Client: The target is a DUF4365 domain-containing protein from Planctomycetota: MGITDFLGGRGEAIAFARLTRICRTDADLPFFWPHFLGEKCETFDFLVELVDAGERTPFFFVQVKTTRKSFTTTQSPPRLRVEVAEKDIRRMASYPAPTYIIGVQEVEERAFIVSVLGTMSDAISSISTAHELTGETLWLLWDEVRDYWREHEMSHLASSFLN

The starting minibinder is: VSDDREAIRAIERMKARLKRLKEEIREIKRQFEEAEKKAESSGGGGSSSRRRFYRKLIRQLRRFERRLDREIERYEELEEEIREQ

Modelled complex:
Amino acid sequence: MGITDFLGGRGEAIAFARLTRICRTDADLPFFWPHFLGEKCETFDFLVELVDAGERTPFFFVQVKTTRKSFTTTQSPPRLRVEVAEKDIRRMASYPAPTYIIGVQEVEERAFIVSVLGTMSDAISSISTAHELTGETLWLLWDEVRDYWREHEMSHLASSFLN
Amino acid sequence: VSDDREAIRAIERMKARLKRLKEEIREIKRQFEEAEKKAESSGGGGSSSRRRFYRKLIRQLRRFERRLDREIERYEELEEEIREQ
Repeated sequence: MGITDFLGGRGEAIAFARLTRICRTDADLPFFWPHFLGEKCETFDFLVELVDAGERTPFFFVQVKTTRKSFTTTQSPPRLRVEVAEKDIRRMASYPAPTYIIGVQEVEERAFIVSVLGTMSDAISSISTAHELTGETLWLLWDEVRDYWREHEMSHLASSFLN
Repeated sequence: VSDDREAIRAIERMKARLKRLKEEIREIKRQFEEAEKKAESSGGGGSSSRRRFYRKLIRQLRRFERRLDREIERYEELEEEIREQ
């Protein structure tokens, strides 16, 4: 029975729906413009641009992990049982842009986000549920990514490929 | 026989969840369609850029809709195969 072979696809759709919720109701704008990369990009499912965050558009990358497993019962807050391989953690941690895991509990259609920090190198077997992908978390995510790029403002490339 | 019934129930539950998610995607798409319509009515210097943004998001939502449709069709085919045994 091949009922689990689209689990990732459901998770990707749920993550997209959460990222594109119109949280700025006065302006009819979401916080994010996610670009679905499909199977064309290793490690990452989305390149996410910030909406209305200045002339140089801040961005981040996301890997989506989806599970039907129940949450853990022994931790506070409970943890979502998704697994990310060491290879992916190392690539995400070393990436020269912010990187995040969005974990989706497919049955409850709830999504959670954690960052992959540059000091991380080991595989993970669960993520925190402290940051559900809803209104306030979406704003905080937008704000922290914007601040990252402001602090890491990049000079223009000195290129040998001149027009 | 009873294994087939359990399998069909599982497939029906999965189809229902897929259809529910599809409707959520369609509702978000309707929200962006309304936002695009409002931007067109308002006019102004930035309205064409705003409308283009909404259209691009609507296009991605249609892509997810089609992916969900394909998976629903796969479950329908599986269910039919089970019923024909």

Consultant: All structures and binding effects here are computed predictions, not measurements.

Client: Is R20K/L68V deleterious to binding?

Consultant: Yes, it is predicted to be strongly deleterious. In the binder, R20 on helix 1 has no lasting target contact, while L68 on helix 2 rests against the target's F6. The variant has no reliably modelled placement. Valine may fill that space poorly, but the two changes cannot be separated.

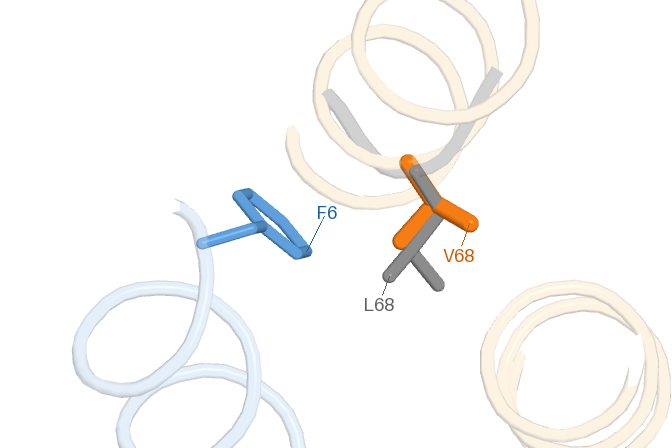
L68V beside the target's F6, with the old side chain gray, the new one orange and target residues blue. Dashes in these pictures mark polar contacts in a single prediction; the description keeps to bonds found in a majority of the models.

Client: Evaluate R17V/E71H: better binder, worse or equivalent?

Consultant: A much worse binder, by prediction. R17 on helix 1 forms a salt bridge with the target's E106, although it also lies near the positive R10 and R68. E71 on helix 2 touches the target's F6. No dependable complex emerges, so the cause is unclear.

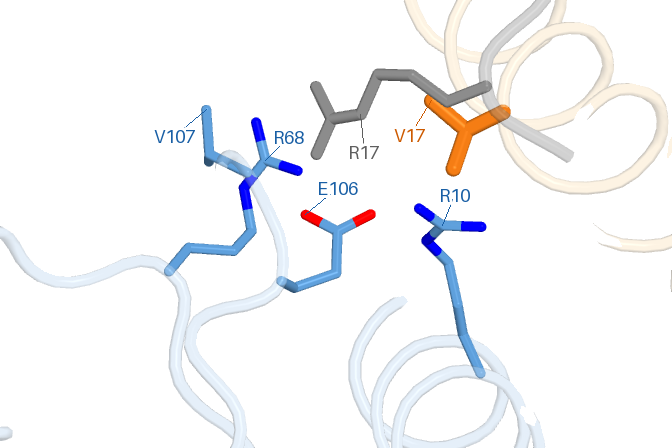
R17V with the target's R10, R68, E106 and V107.

Client: Does L61F/R74F hurt or help?

Consultant: It is predicted to help, and becomes the best design so far. On helix 2, F61 keeps leucine's contact with the target's F16 and also reaches T20. F74 trades a salt bridge with the target's D5 for packing against I3 and F6. The binder's Y75 loses its hydrogen bond to the target's I3 backbone. Covering more nonpolar surface probably outweighs these losses, though neither phenylalanine can be credited alone.

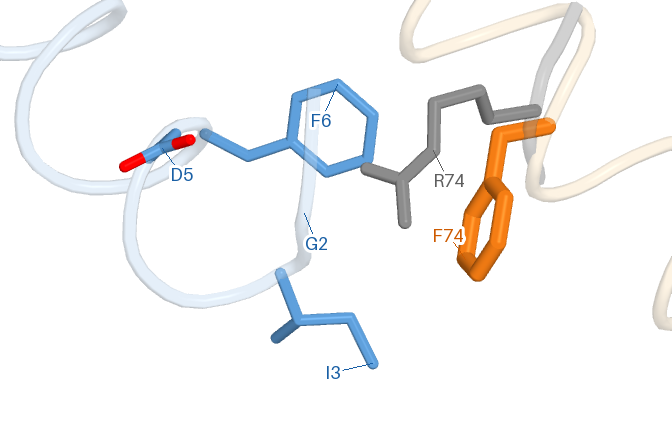
R74F with the target's G2, I3, D5 and F6.

Client: Characterise the effect of I25L/E71M.

Consultant: Neutral: predicted binding is about the same, so neither change is kept. Position 25 on helix 1 shifts from the target's A13 to A17. M71 gives up the salt bridge that E71 now makes with the target's R10, and lies against F6 and G9. Nonpolar contact may compensate for the lost charge pair.

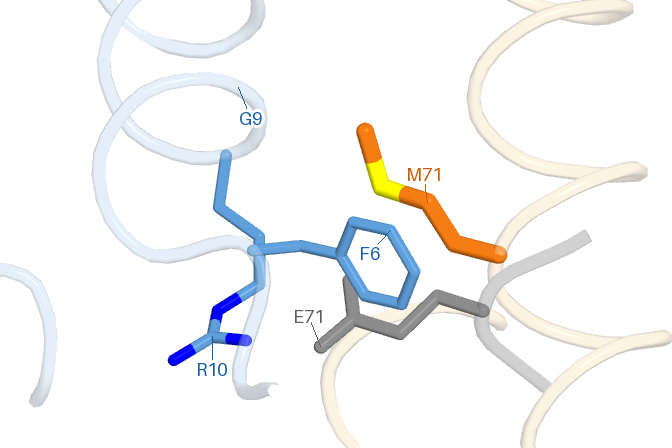
E71M with the target's F6, G9 and R10.

Client: Does binding rise after Q31Y/A35R?

Consultant: No, it is predicted to fall. On helix 1, Y31 leans on the target's I22, which glutamine only grazes, and R35 adds a salt bridge to alanine's contact with the target's D28. However, the binder's L21, I25 and F32 lose contact with the target's R10, A13 and T20, respectively. The larger side chains may unseat the helix.

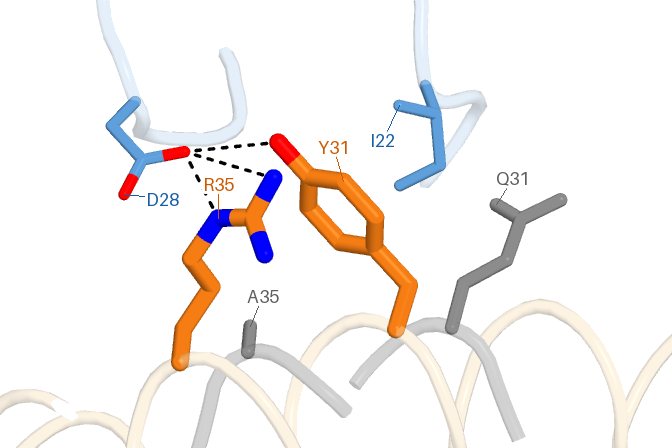
Q31Y/A35R with the target's I22 and D28.

Client: Is R50Q/Q60L an improvement or a regression over the best design so far?

Consultant: A large predicted regression. On helix 2, R50 hydrogen-bonds to the target's A27 backbone and touches L29. Q60 lies against the target's F16 and hydrogen-bonds to the backbone of P34 and F36. The variant finds no convincing position on the target. Leucine cannot make those bonds and glutamine lacks arginine's reach, so either change could be responsible.

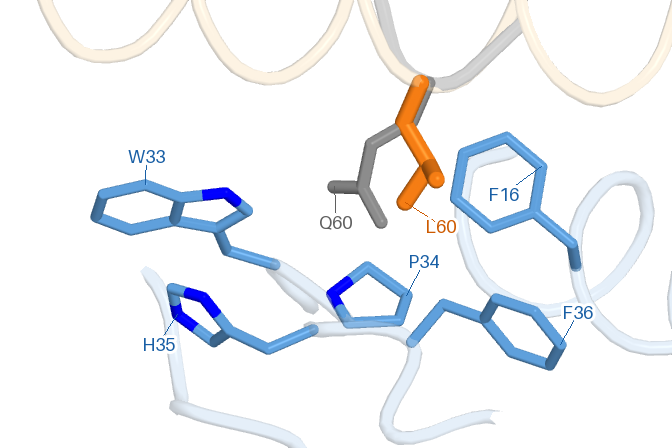
Q60L with the target's F16, W33, P34, H35 and F36.

Client: Is F61W/R67K deleterious?

Consultant: Yes, severely so in the predictions. W61 adds the target's A17 to phenylalanine's contacts with F16 and T20. K67, also on helix 2, keeps the salt bridge to the target's E12 but loses arginine's contact with F36. The binder's I25 and A35 lose their contacts too. Tryptophan may be too bulky, or arginine's flat tip may suit F36 better.

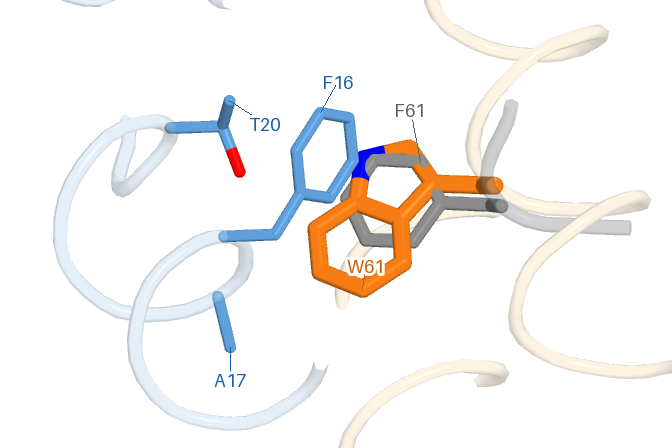
F61W with the target's F16, A17 and T20.

Client: Is F32W/L68F better, worse or equivalent?

Consultant: It is modelled as far worse. W32 on helix 1 still meets the target's T20 and P30 but exchanges I22 for W33. F68 reaches the target's A13, whereas L68 now only brushes R10. The binder's M14 and L21 lose the target's R10, and A35 loses D28, suggesting that extra bulk displaces helix 1.

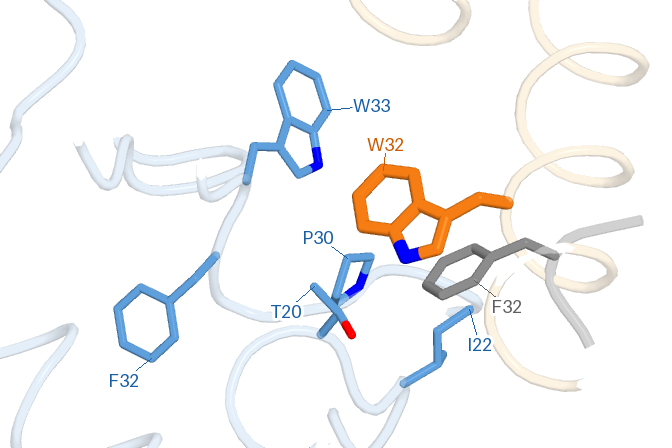
F32W with the target's T20, I22, P30, F32 and W33.

Client: Say whether L57K/R70L hurts or helps.

Consultant: It is expected to hurt greatly. On helix 2, L57 sits against the target's W33, while R70 makes no consistent target contact. The modelled binding arrangement becomes uncertain. Putting a charge into a nonpolar patch is a plausible cause, though R70L could contribute.

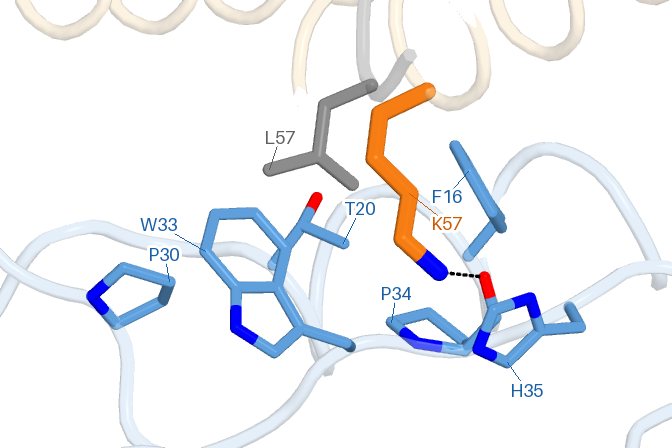
L57K with the target's F16, T20, P30, W33, P34 and H35.

Client: What is the effect of M14E/I28Q?

Consultant: Favourable: predicted binding improves, and this becomes the best design so far. On helix 1, M14 simply rests against the target's R10, whereas E14 forms salt bridges with R10 and R68 and touches I3, despite the negative E106 nearby. Q28 keeps isoleucine's contact with the target's A17 and adds hydrogen bonds to the A17 and T20 backbone and the T20 side chain. The binder's F61 loses its T20 contact. Both new residues find polar partners, which probably explains their joint gain.

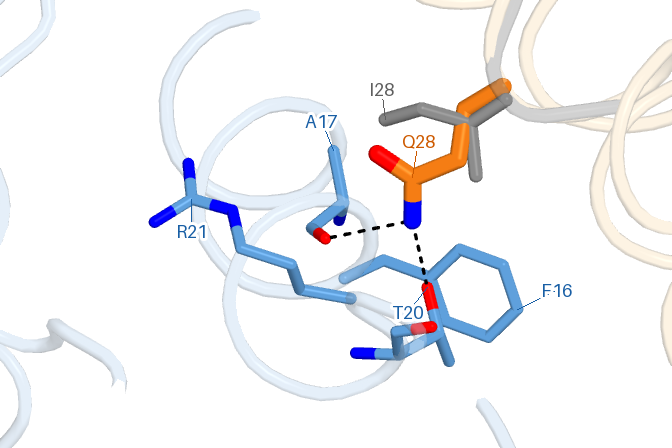
I28Q with the target's F16, A17, T20 and R21.

Client: Determine whether binding rises after I25L/F32Y.

Consultant: No, it stays about flat in the predictions, and neither change is kept. L25 only skims the target's A13 and A17, where isoleucine sits against A13. Y32 retains the target's I22 and P30 and replaces packing on T20 with a hydrogen bond to its backbone, apparently an even trade overall.

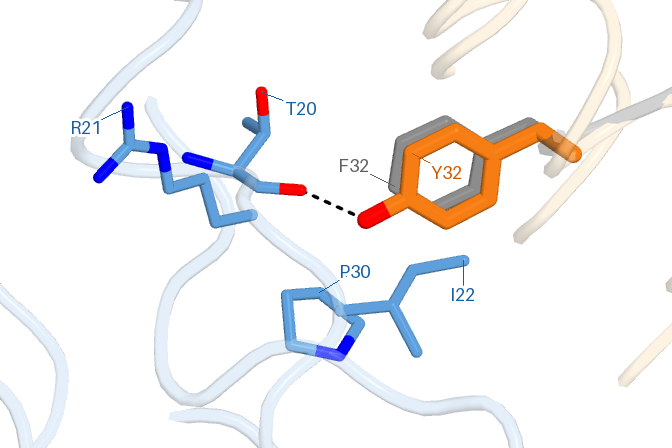
F32Y with the target's T20, R21, I22 and P30.

Client: Is A35Y/E71D an improvement or a regression?

Consultant: A predicted regression. Y35 touches the target's I22 as well as D28. D71 still meets the target's F6 but loses the salt bridge to R10. Since the variant with M71 tolerates that loss, bulk at 35 or aspartate's short, charged side chain may be the problem.

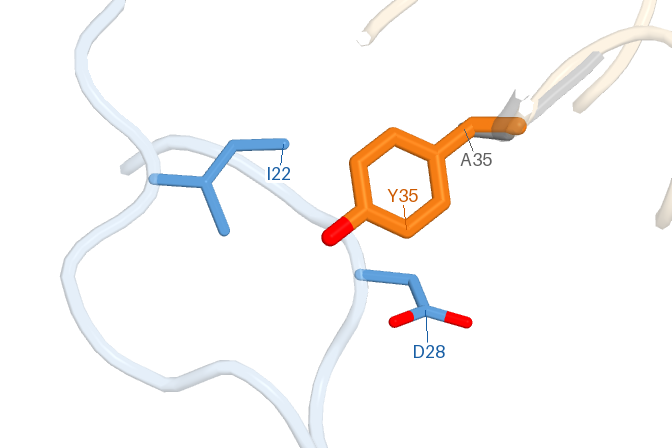
A35Y with the target's I22 and D28.

Client: Is F32Y/K56S deleterious?

Consultant: No, it is predicted to be neutral, and is not carried forward. Y32 keeps phenylalanine's contacts and hydrogen-bonds to the target's T20 backbone. On helix 2, S56 touches the target's W33 as lysine does and adds a hydrogen bond to it, while the binder's L57 shifts from W33 to F16 and T20. The added bonds may merely replace bonds to water.

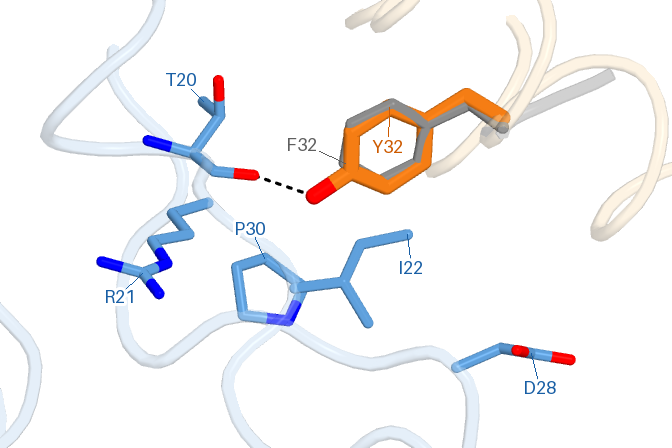
F32Y with the target's T20, R21, I22, D28 and P30.

Client: Evaluate R17A/K56S: better, worse or equivalent?

Consultant: Equivalent in predicted binding, so the best design so far stands. A17 loses arginine's salt bridge with the target's E106 and its contact with V107, but escapes the positive R10 and R68. S56 again hydrogen-bonds to the target's W33. Attraction and repulsion at 17 may roughly cancel, so losing that salt bridge alone is unlikely to explain R17V/E71H.

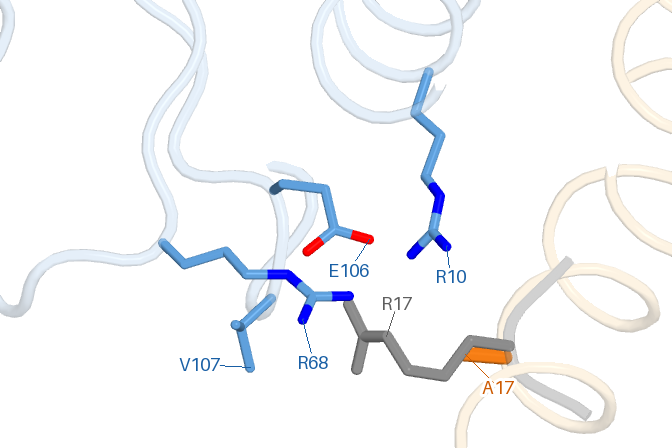
R17A with the target's R10, R68, E106 and V107.

Client: Does E34R/Y75F hurt or help?

Consultant: Neither, by prediction, and it is not kept. Position 34 on helix 1 has no persistent target contact with either charge. F75 on helix 2 meets the target's I3 and F6 just as tyrosine does, suggesting that the hydroxyl is dispensable.

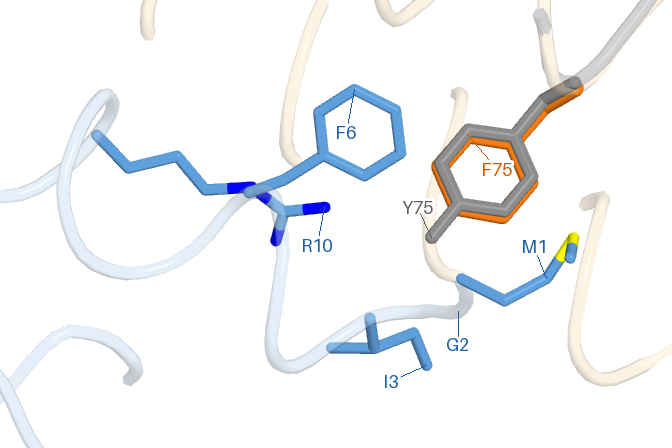
Y75F with the target's M1, G2, I3, F6 and R10.

Client: Which design is best overall?

Consultant: The one carrying M14E/I28Q/L61F/R74F, predicted to bind far better than the start, with a confidently modelled interface: VSDDREAIRAIEREKARLKRLKEEIREQKRQFEEAEKKAESSGGGGSSSRRRFYRKLIRQFRRFERRLDREIEFYEELEEEIREQ

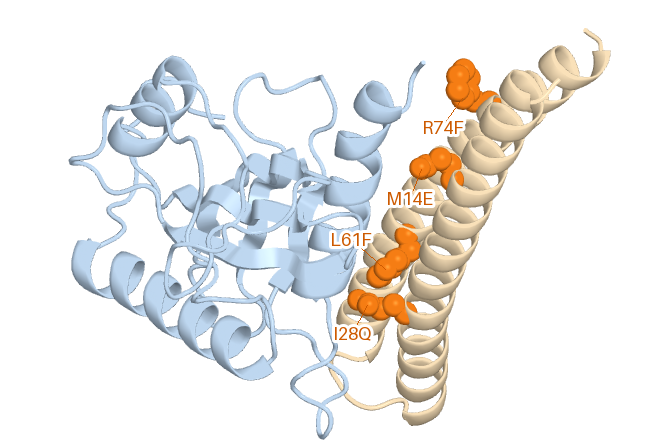
The final complex, with the target pale blue, the binder pale orange and side chains that differ from the start as orange spheres.

Client: What does this target want from a binder?

Consultant: The predictions favour aromatic and nonpolar cover along helix 2: F53 and L57 at the target's W33, F61 and F64 at F16, and F74 and an aromatic residue at 75 around F6. On helix 1, they favour glutamate at 14 facing the target's R10 and R68, glutamine at 28 bonding to A17 and T20, and phenylalanine or tyrosine at 32 against I22 and P30.

They also favour keeping the binder's R50 and Q60, which bond to the target's backbone, and R67, which pairs with E12. Binder positions 17, 25, 34 and 56 tolerate some change. Variants with tryptophan at 32 or 61, large residues at 35, lysine at 57, or valine or phenylalanine at 68 are disfavoured, although each carries a second change that may share the blame.